Nanobody mutations at the surface of a YHS domain protein

We started with a 114-residue nanobody whose three CDR loops, helped by part of its framework, sat against a mostly loop-built surface of a YHS domain protein from Flavobacteriaceae. All structures and binding effects here were computed, and would need experiments to confirm them.

The target, possibly one domain of the full protein: MWMSFEFYGQQEAIYNEQNGFIAKGYDVVSYFEKKPEKGIFNFKVNYKGAHLMFSSQVHLELFNSDPEKYFPQYGGWCAYAMAVSGQKVHVNPKTYEIRDAKLYLFYNRYFDNTYSKWLNENPEKLGLQADKYWDQIKNSL

The starting nanobody: QVQLVESGGGLVQAGGSLRLSCAASGSTSSIYAMGWYRQAPGKQRELVAAIFNDGSTRYADSVKGRFTLSRDNAKNTVYLQMNSLKPEDTAVYYCNVSGTSSYWGQGTQVTVSS

Modelled complex:
């Protein structure tokens, strides 16, 4: 059983840590090489309270040199759900887009591929909507 | 934390019907989708049906037209009405919720005899 949830009713997590890590433990640098790979425990970083893993020392060092370049948009929550309603929804780490040098992650489960919806519903417009919701979430904290 | 309570499984003859329920409680505002998976012995767990916050539904091709998923929003409960059951529908049926996190029920056995 996960540690007692005396803390559950106090505060929602701002960043999406699935299995304890951003992008469900995938190496966020590897997305920018268009070959997303799982990280390994040897190469871990804590960045502003979020935990990340990398597949190599080189990727860990690249992240540390410019973390905001590689950190996924919207704390790693589904970009489509953020755009539509500002809801924090977990992601499939294999469903992603690099757009304008930014990493977006998407929910993709139950035959609901939100990346397909994102592409079909004007990603530039949805991105602006998601930015507004995410700013509201960050500013409320 | 979302807690799930499943019910409604059992033994039924081919051509018959069953209705499964899954009631969610706890942090239910974090739910994006609720649905059912099933797993027959020796096979991989497969999606059966899901319902989303906007009320839209998805069904596996093998159950379309025979199974209907509905939601009681006041109770955060989904119901899977299974009609025209076939022996191939025999499996353990698992409720799942997904959203901010994912949670699974313990499963309920459905057995369809010839």

Residues are numbered sequentially along each chain, not by an antibody scheme. The binder's CDR1 lay against the target's Q87, V89, Y107 and D112. Its framework residues Y37 and L47, together with CDR2, covered the target's Y110 and F111, while CDR3 reached W77, K88, H90 and R109. Every mutation was made in the binder, on the best design so far.

1. The first candidate combined Y32N, T100H and S102Q. Y32 had rested on the target's V89 and Y107 and hydrogen-bonded to D112, T100 had touched W77 and K88, and S102 had hydrogen-bonded to R109. The predicted effect was negative. No reliable pose emerged, so the loss could not be traced to one mutation.

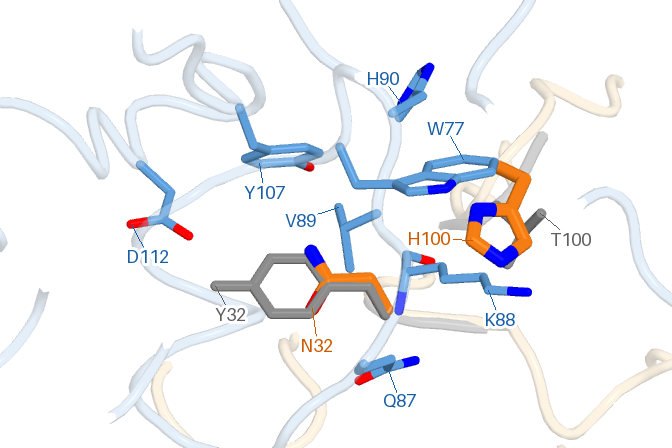
Y32N and T100H overlaid on the earlier pose near target W77, V89, Y107 and D112, with old side chains gray, new ones orange and target residues blue. In every panel, a dashed line is a polar contact in that particular model; only those that persist from model to model count as bonds in the text.

2. S29T added a methyl group to a CDR1 serine that only grazed the target's Q87. Predicted binding stayed about the same, and we kept the starting design. The candidate's placement was uncertain, leaving no contacts to interpret.

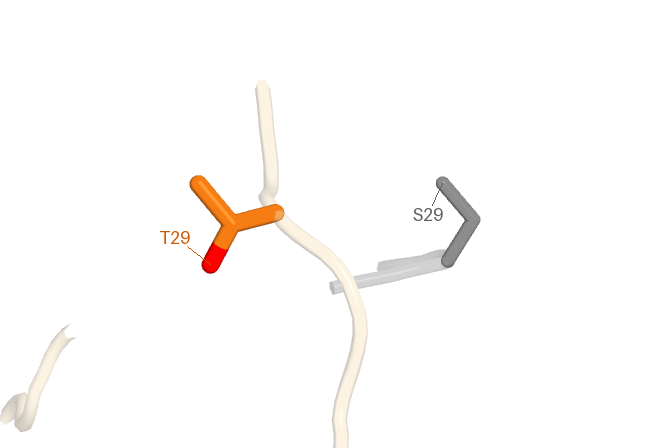
S29T overlaid on the earlier pose, with no target residue close enough to draw.

3. Next came G35V and G99T. G35 in CDR1 had no lasting target contact, whereas G99 in CDR3 formed a backbone-to-backbone hydrogen bond with the target's H90. The pair was predicted to impair binding. Branched side chains may have crowded either glycine site, but without a dependable pose that remained a guess.

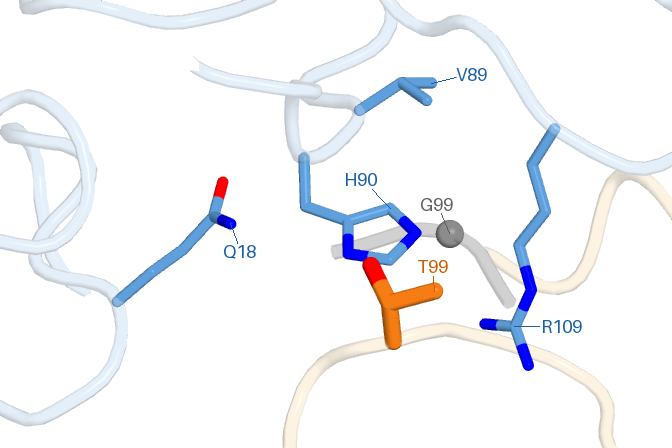
G99T overlaid on the earlier pose beside target V89, H90 and R109.

4. S98E replaced a CDR3 serine that hydrogen-bonded to the target's Y107. The modelled interface improved greatly, and this became the best design so far. E98 hydrogen-bonded to both H90 and Y107 and lay against the Y107 ring, while the binder's T100 traded its backbone bond to K88 for packing. Glutamate's longer reach probably let it span the site, and its charge may have suited the nearby target R109.

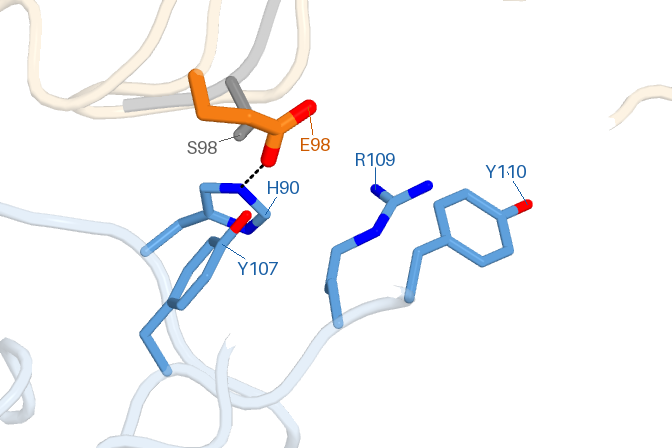
S98E among target H90, Y107, R109 and Y110.

5. On that design we tried I31F, G99D and S101V. The backbone of I31 had bonded to the target's Q87 and that of G99 to H90, which S101 only brushed. This candidate was predicted to bind worse. It sat differently, with F31 bonded backbone to backbone with the target's E6 and D99 merely leaning on H90. Losing the earlier backbone bonds may have contributed.

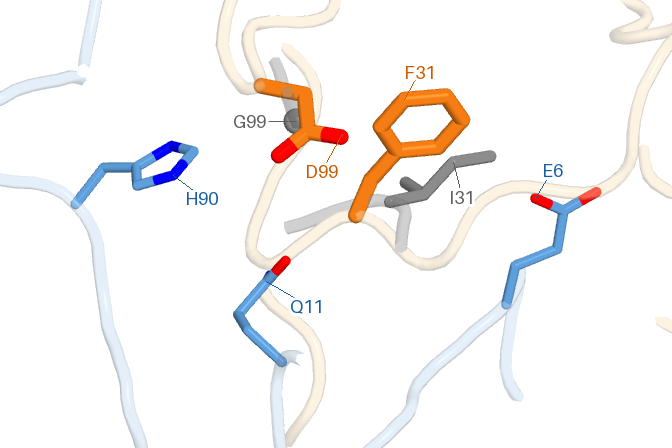
I31F and G99D with target E6, Q11 and H90, the old binder overlaid on the new pose.

6. S27D, A50L and E98N came together. Neither S27 in CDR1 nor A50 in CDR2 consistently touched the target, while E98 engaged H90 and Y107. The result was a large predicted loss, with no trustworthy pose. The shorter, neutral asparagine plausibly undid what glutamate had gained, although the other mutations could have shared the blame.

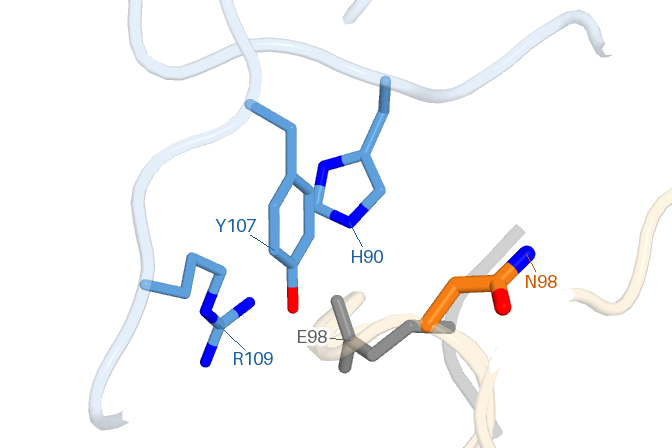
E98N overlaid on the earlier pose near target H90, Y107 and R109.

7. Y32K exchanged the CDR1 tyrosine, which contacted the target's V89, Y107 and D112, for lysine. The modelled interface deteriorated sharply. K32 still lay against V89 and Y107 and even formed a salt bridge with D112, but the binder's I31 lost its bond to Q87. A flexible charged chain was probably a poor substitute for a broad, rigid ring.

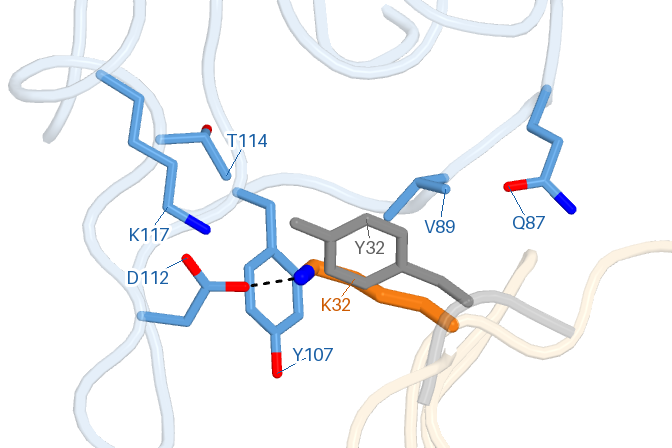
Y32K with target Q87, V89, Y107 and D112.

8. S102E put an acid in place of the CDR3 serine that hydrogen-bonded to the target's R109. The predicted effect was essentially neutral, and the mutation was set aside. E102 did form a salt bridge with R109, but the cost of taking water away from the charges may have cancelled the benefit.

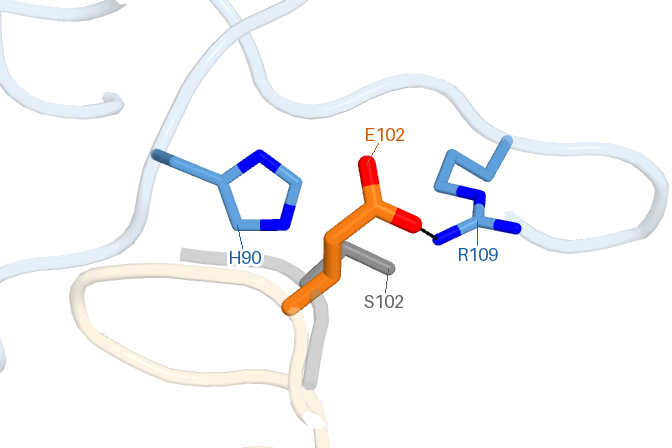
S102E beside target H90 and R109.

9. We then paired R58L with S102P. R58 in CDR2 had lain against the target's F111 and bonded to its backbone, despite the like charge of K117 nearby; S102 had bonded to R109. These mutations were predicted to impair binding severely. L58 hardly reached Y110 and F111, and P102 rested on H90 instead. Neither side chain could hydrogen-bond, which may explain the combined loss.

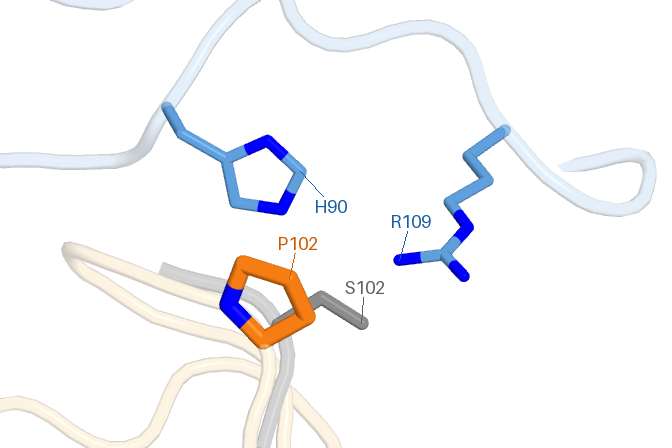
S102P beside target H90 and R109.

10. G99T was now tested alone, at the glycine whose backbone bonded to the target's H90. The predicted effect was strongly negative. That bond survived, so the contacts did not explain the result. Perhaps the loop needed a backbone shape that glycine adopts easily.

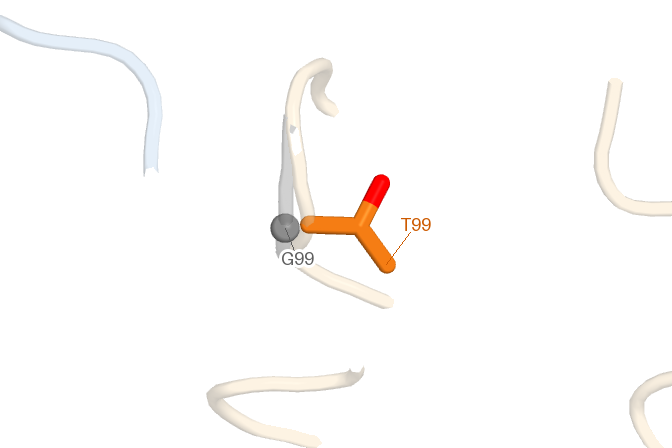
G99T, with no target residue close enough to draw.

11. I31S and T100F altered the isoleucine whose backbone bonded to the target's Q87 and the threonine nestled against W77 and K88. The candidate was predicted to bind much worse, and its pose was unresolved. A ring may have been too bulky at position 100, as with histidine earlier, but neither was tested alone.

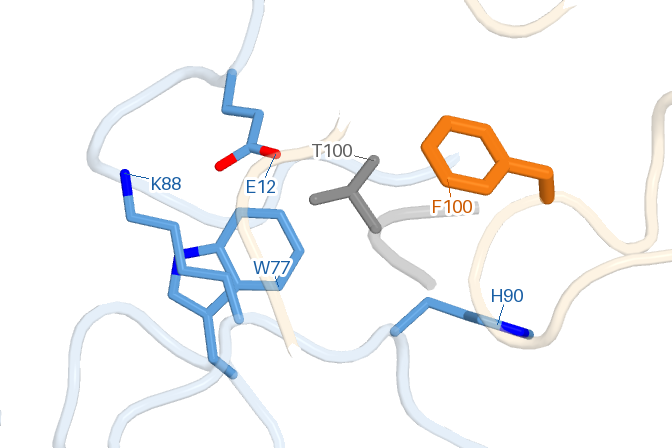
T100F overlaid on the earlier pose near target W77, K88 and H90.

12. Y32L returned to the tyrosine that packed against the target's V89 and Y107 and bonded to D112. A large predicted loss followed. Leucine kept the packing but offered D112 no hydrogen bond, and the binder's E98 lost its bond to Y107. Taken with lysine, this suggested that the site favored tyrosine's combination of ring and hydroxyl.

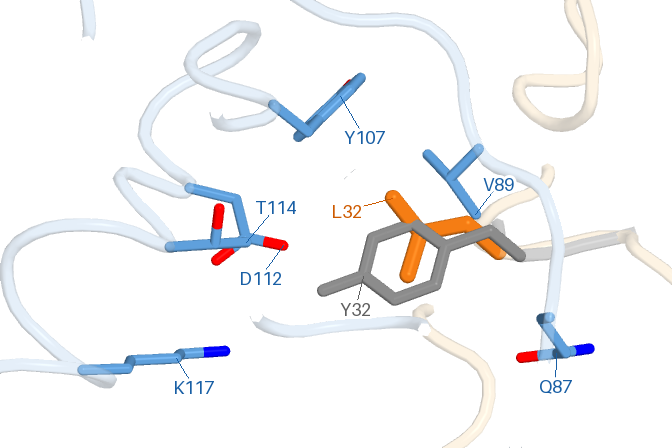
Y32L with target Q87, V89, Y107 and D112.

13. This candidate carried S30R in CDR1 with F52L and N53A in CDR2. S30 had skimmed the target's E12, Q87 and K88, F52 had rested on D112, and N53 had bonded to Q87. The modelled interface improved, giving a new best design so far. In a shifted pose, R30 hydrogen-bonded to S85 and lay along Q87, bonding to it through its own backbone. L52 stayed on D112, and the backbone of A53 bonded to the target's W2, while the I31 bond to Q87 and the E98 bond to Y107 disappeared. Arginine's reach may have helped, but the credit could not be divided.

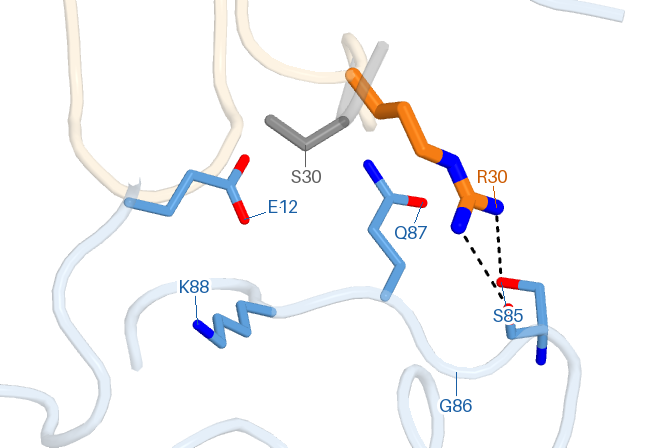
S30R with target E12, S85, Q87 and K88.

14. To that design we added D54E and S102E. D54 in CDR2 had only just reached the target's K117, and S102 still bonded to R109. The pair was predicted to improve binding, and both were carried forward. E102 formed a salt bridge with R109, while E54 remained marginal to K117. Since S102E alone had been neutral earlier, the gain might have depended on E54 or on the shifted pose.

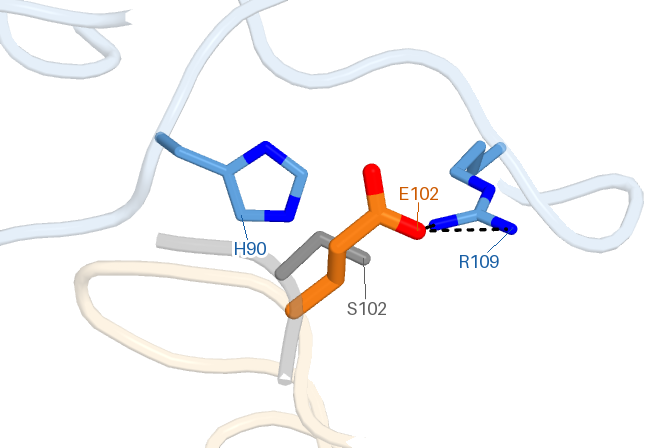
S102E with target H90 and R109.

15. A53S and T100A changed an alanine that by now had no persistent target contact and the threonine against W77 and K88. Predicted binding hardly moved, so neither was kept. S53 engaged the target's W2, and A100 still touched W77 while bonding to the K88 backbone. The binder gained packing on F111 but lost it on F5, so the changes may have balanced out.

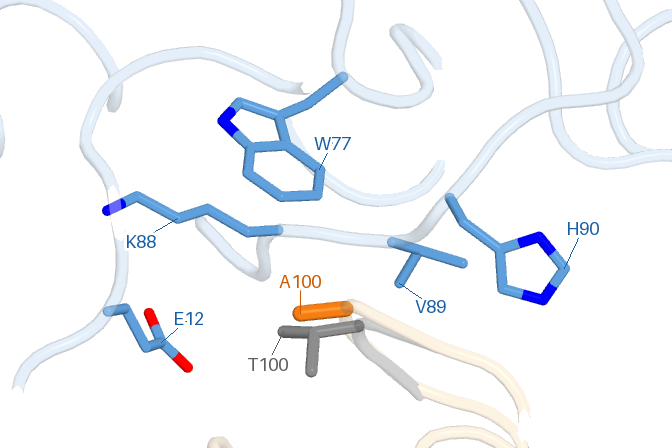
T100A with target W77, K88 and H90.

16. T28R and E102D replaced a CDR1 threonine resting on the target's F5 and the glutamate paired with R109. The modelled interface deteriorated. Yet R28 packed against the target's F7 and formed a salt bridge with E6, D102 kept the bridge to R109, and E54 gained one to K117. These contacts did not account for the loss.

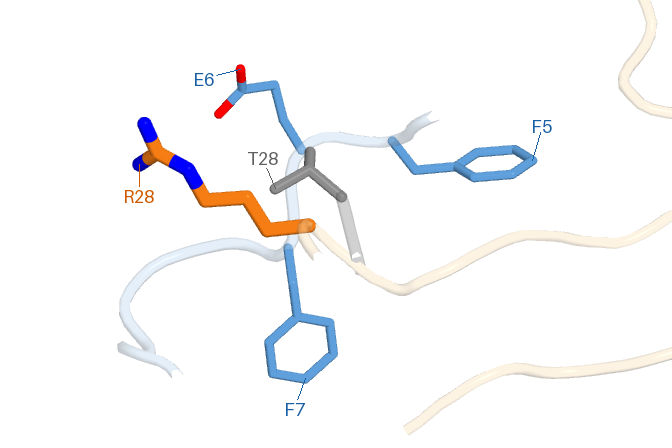
T28R with target F5, E6 and F7.

The best design overall was candidate 14, carrying S30R, F52L, N53A, D54E, S98E and S102E. It was predicted to bind far better than the start, with a confidently modelled interface.

Its sequence: QVQLVESGGGLVQAGGSLRLSCAASGSTSRIYAMGWYRQAPGKQRELVAAILAEGSTRYADSVKGRFTLSRDNAKNTVYLQMNSLKPEDTAVYYCNVEGTSEYWGQGTQVTVSS

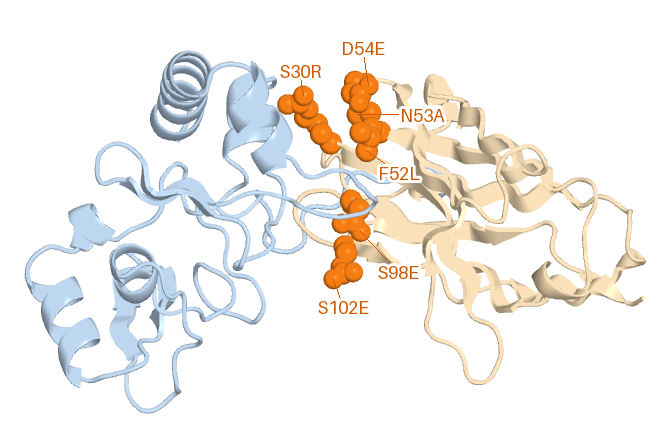
The final complex, with the target pale blue, the binder pale orange and side chains that differ from the start as orange spheres.

What, then, did this target want? The predictions most clearly favored glutamate at binder position 98, which finally bonded to the target's H90, packed on Y107 and paired with R109. They also favored tyrosine at 32, against Q87, V89, Y107 and D112, and glycine at 99, backbone to backbone with H90. On weaker evidence from combined mutations, they favored arginine at 30 for S85 and Q87, arginine at 58 on F111, a small residue at 100 against W77, and glutamate at 102 facing R109. The binder's Y37 and L47 covered Y110 and F111 but were never varied.

The predictions argued against lysine or leucine at 32 and threonine at 99, and more tentatively against rings at 100, asparagine at 98 and proline at 102. An added salt bridge did not by itself guarantee a predicted gain, especially when it cost a well-fitted side chain.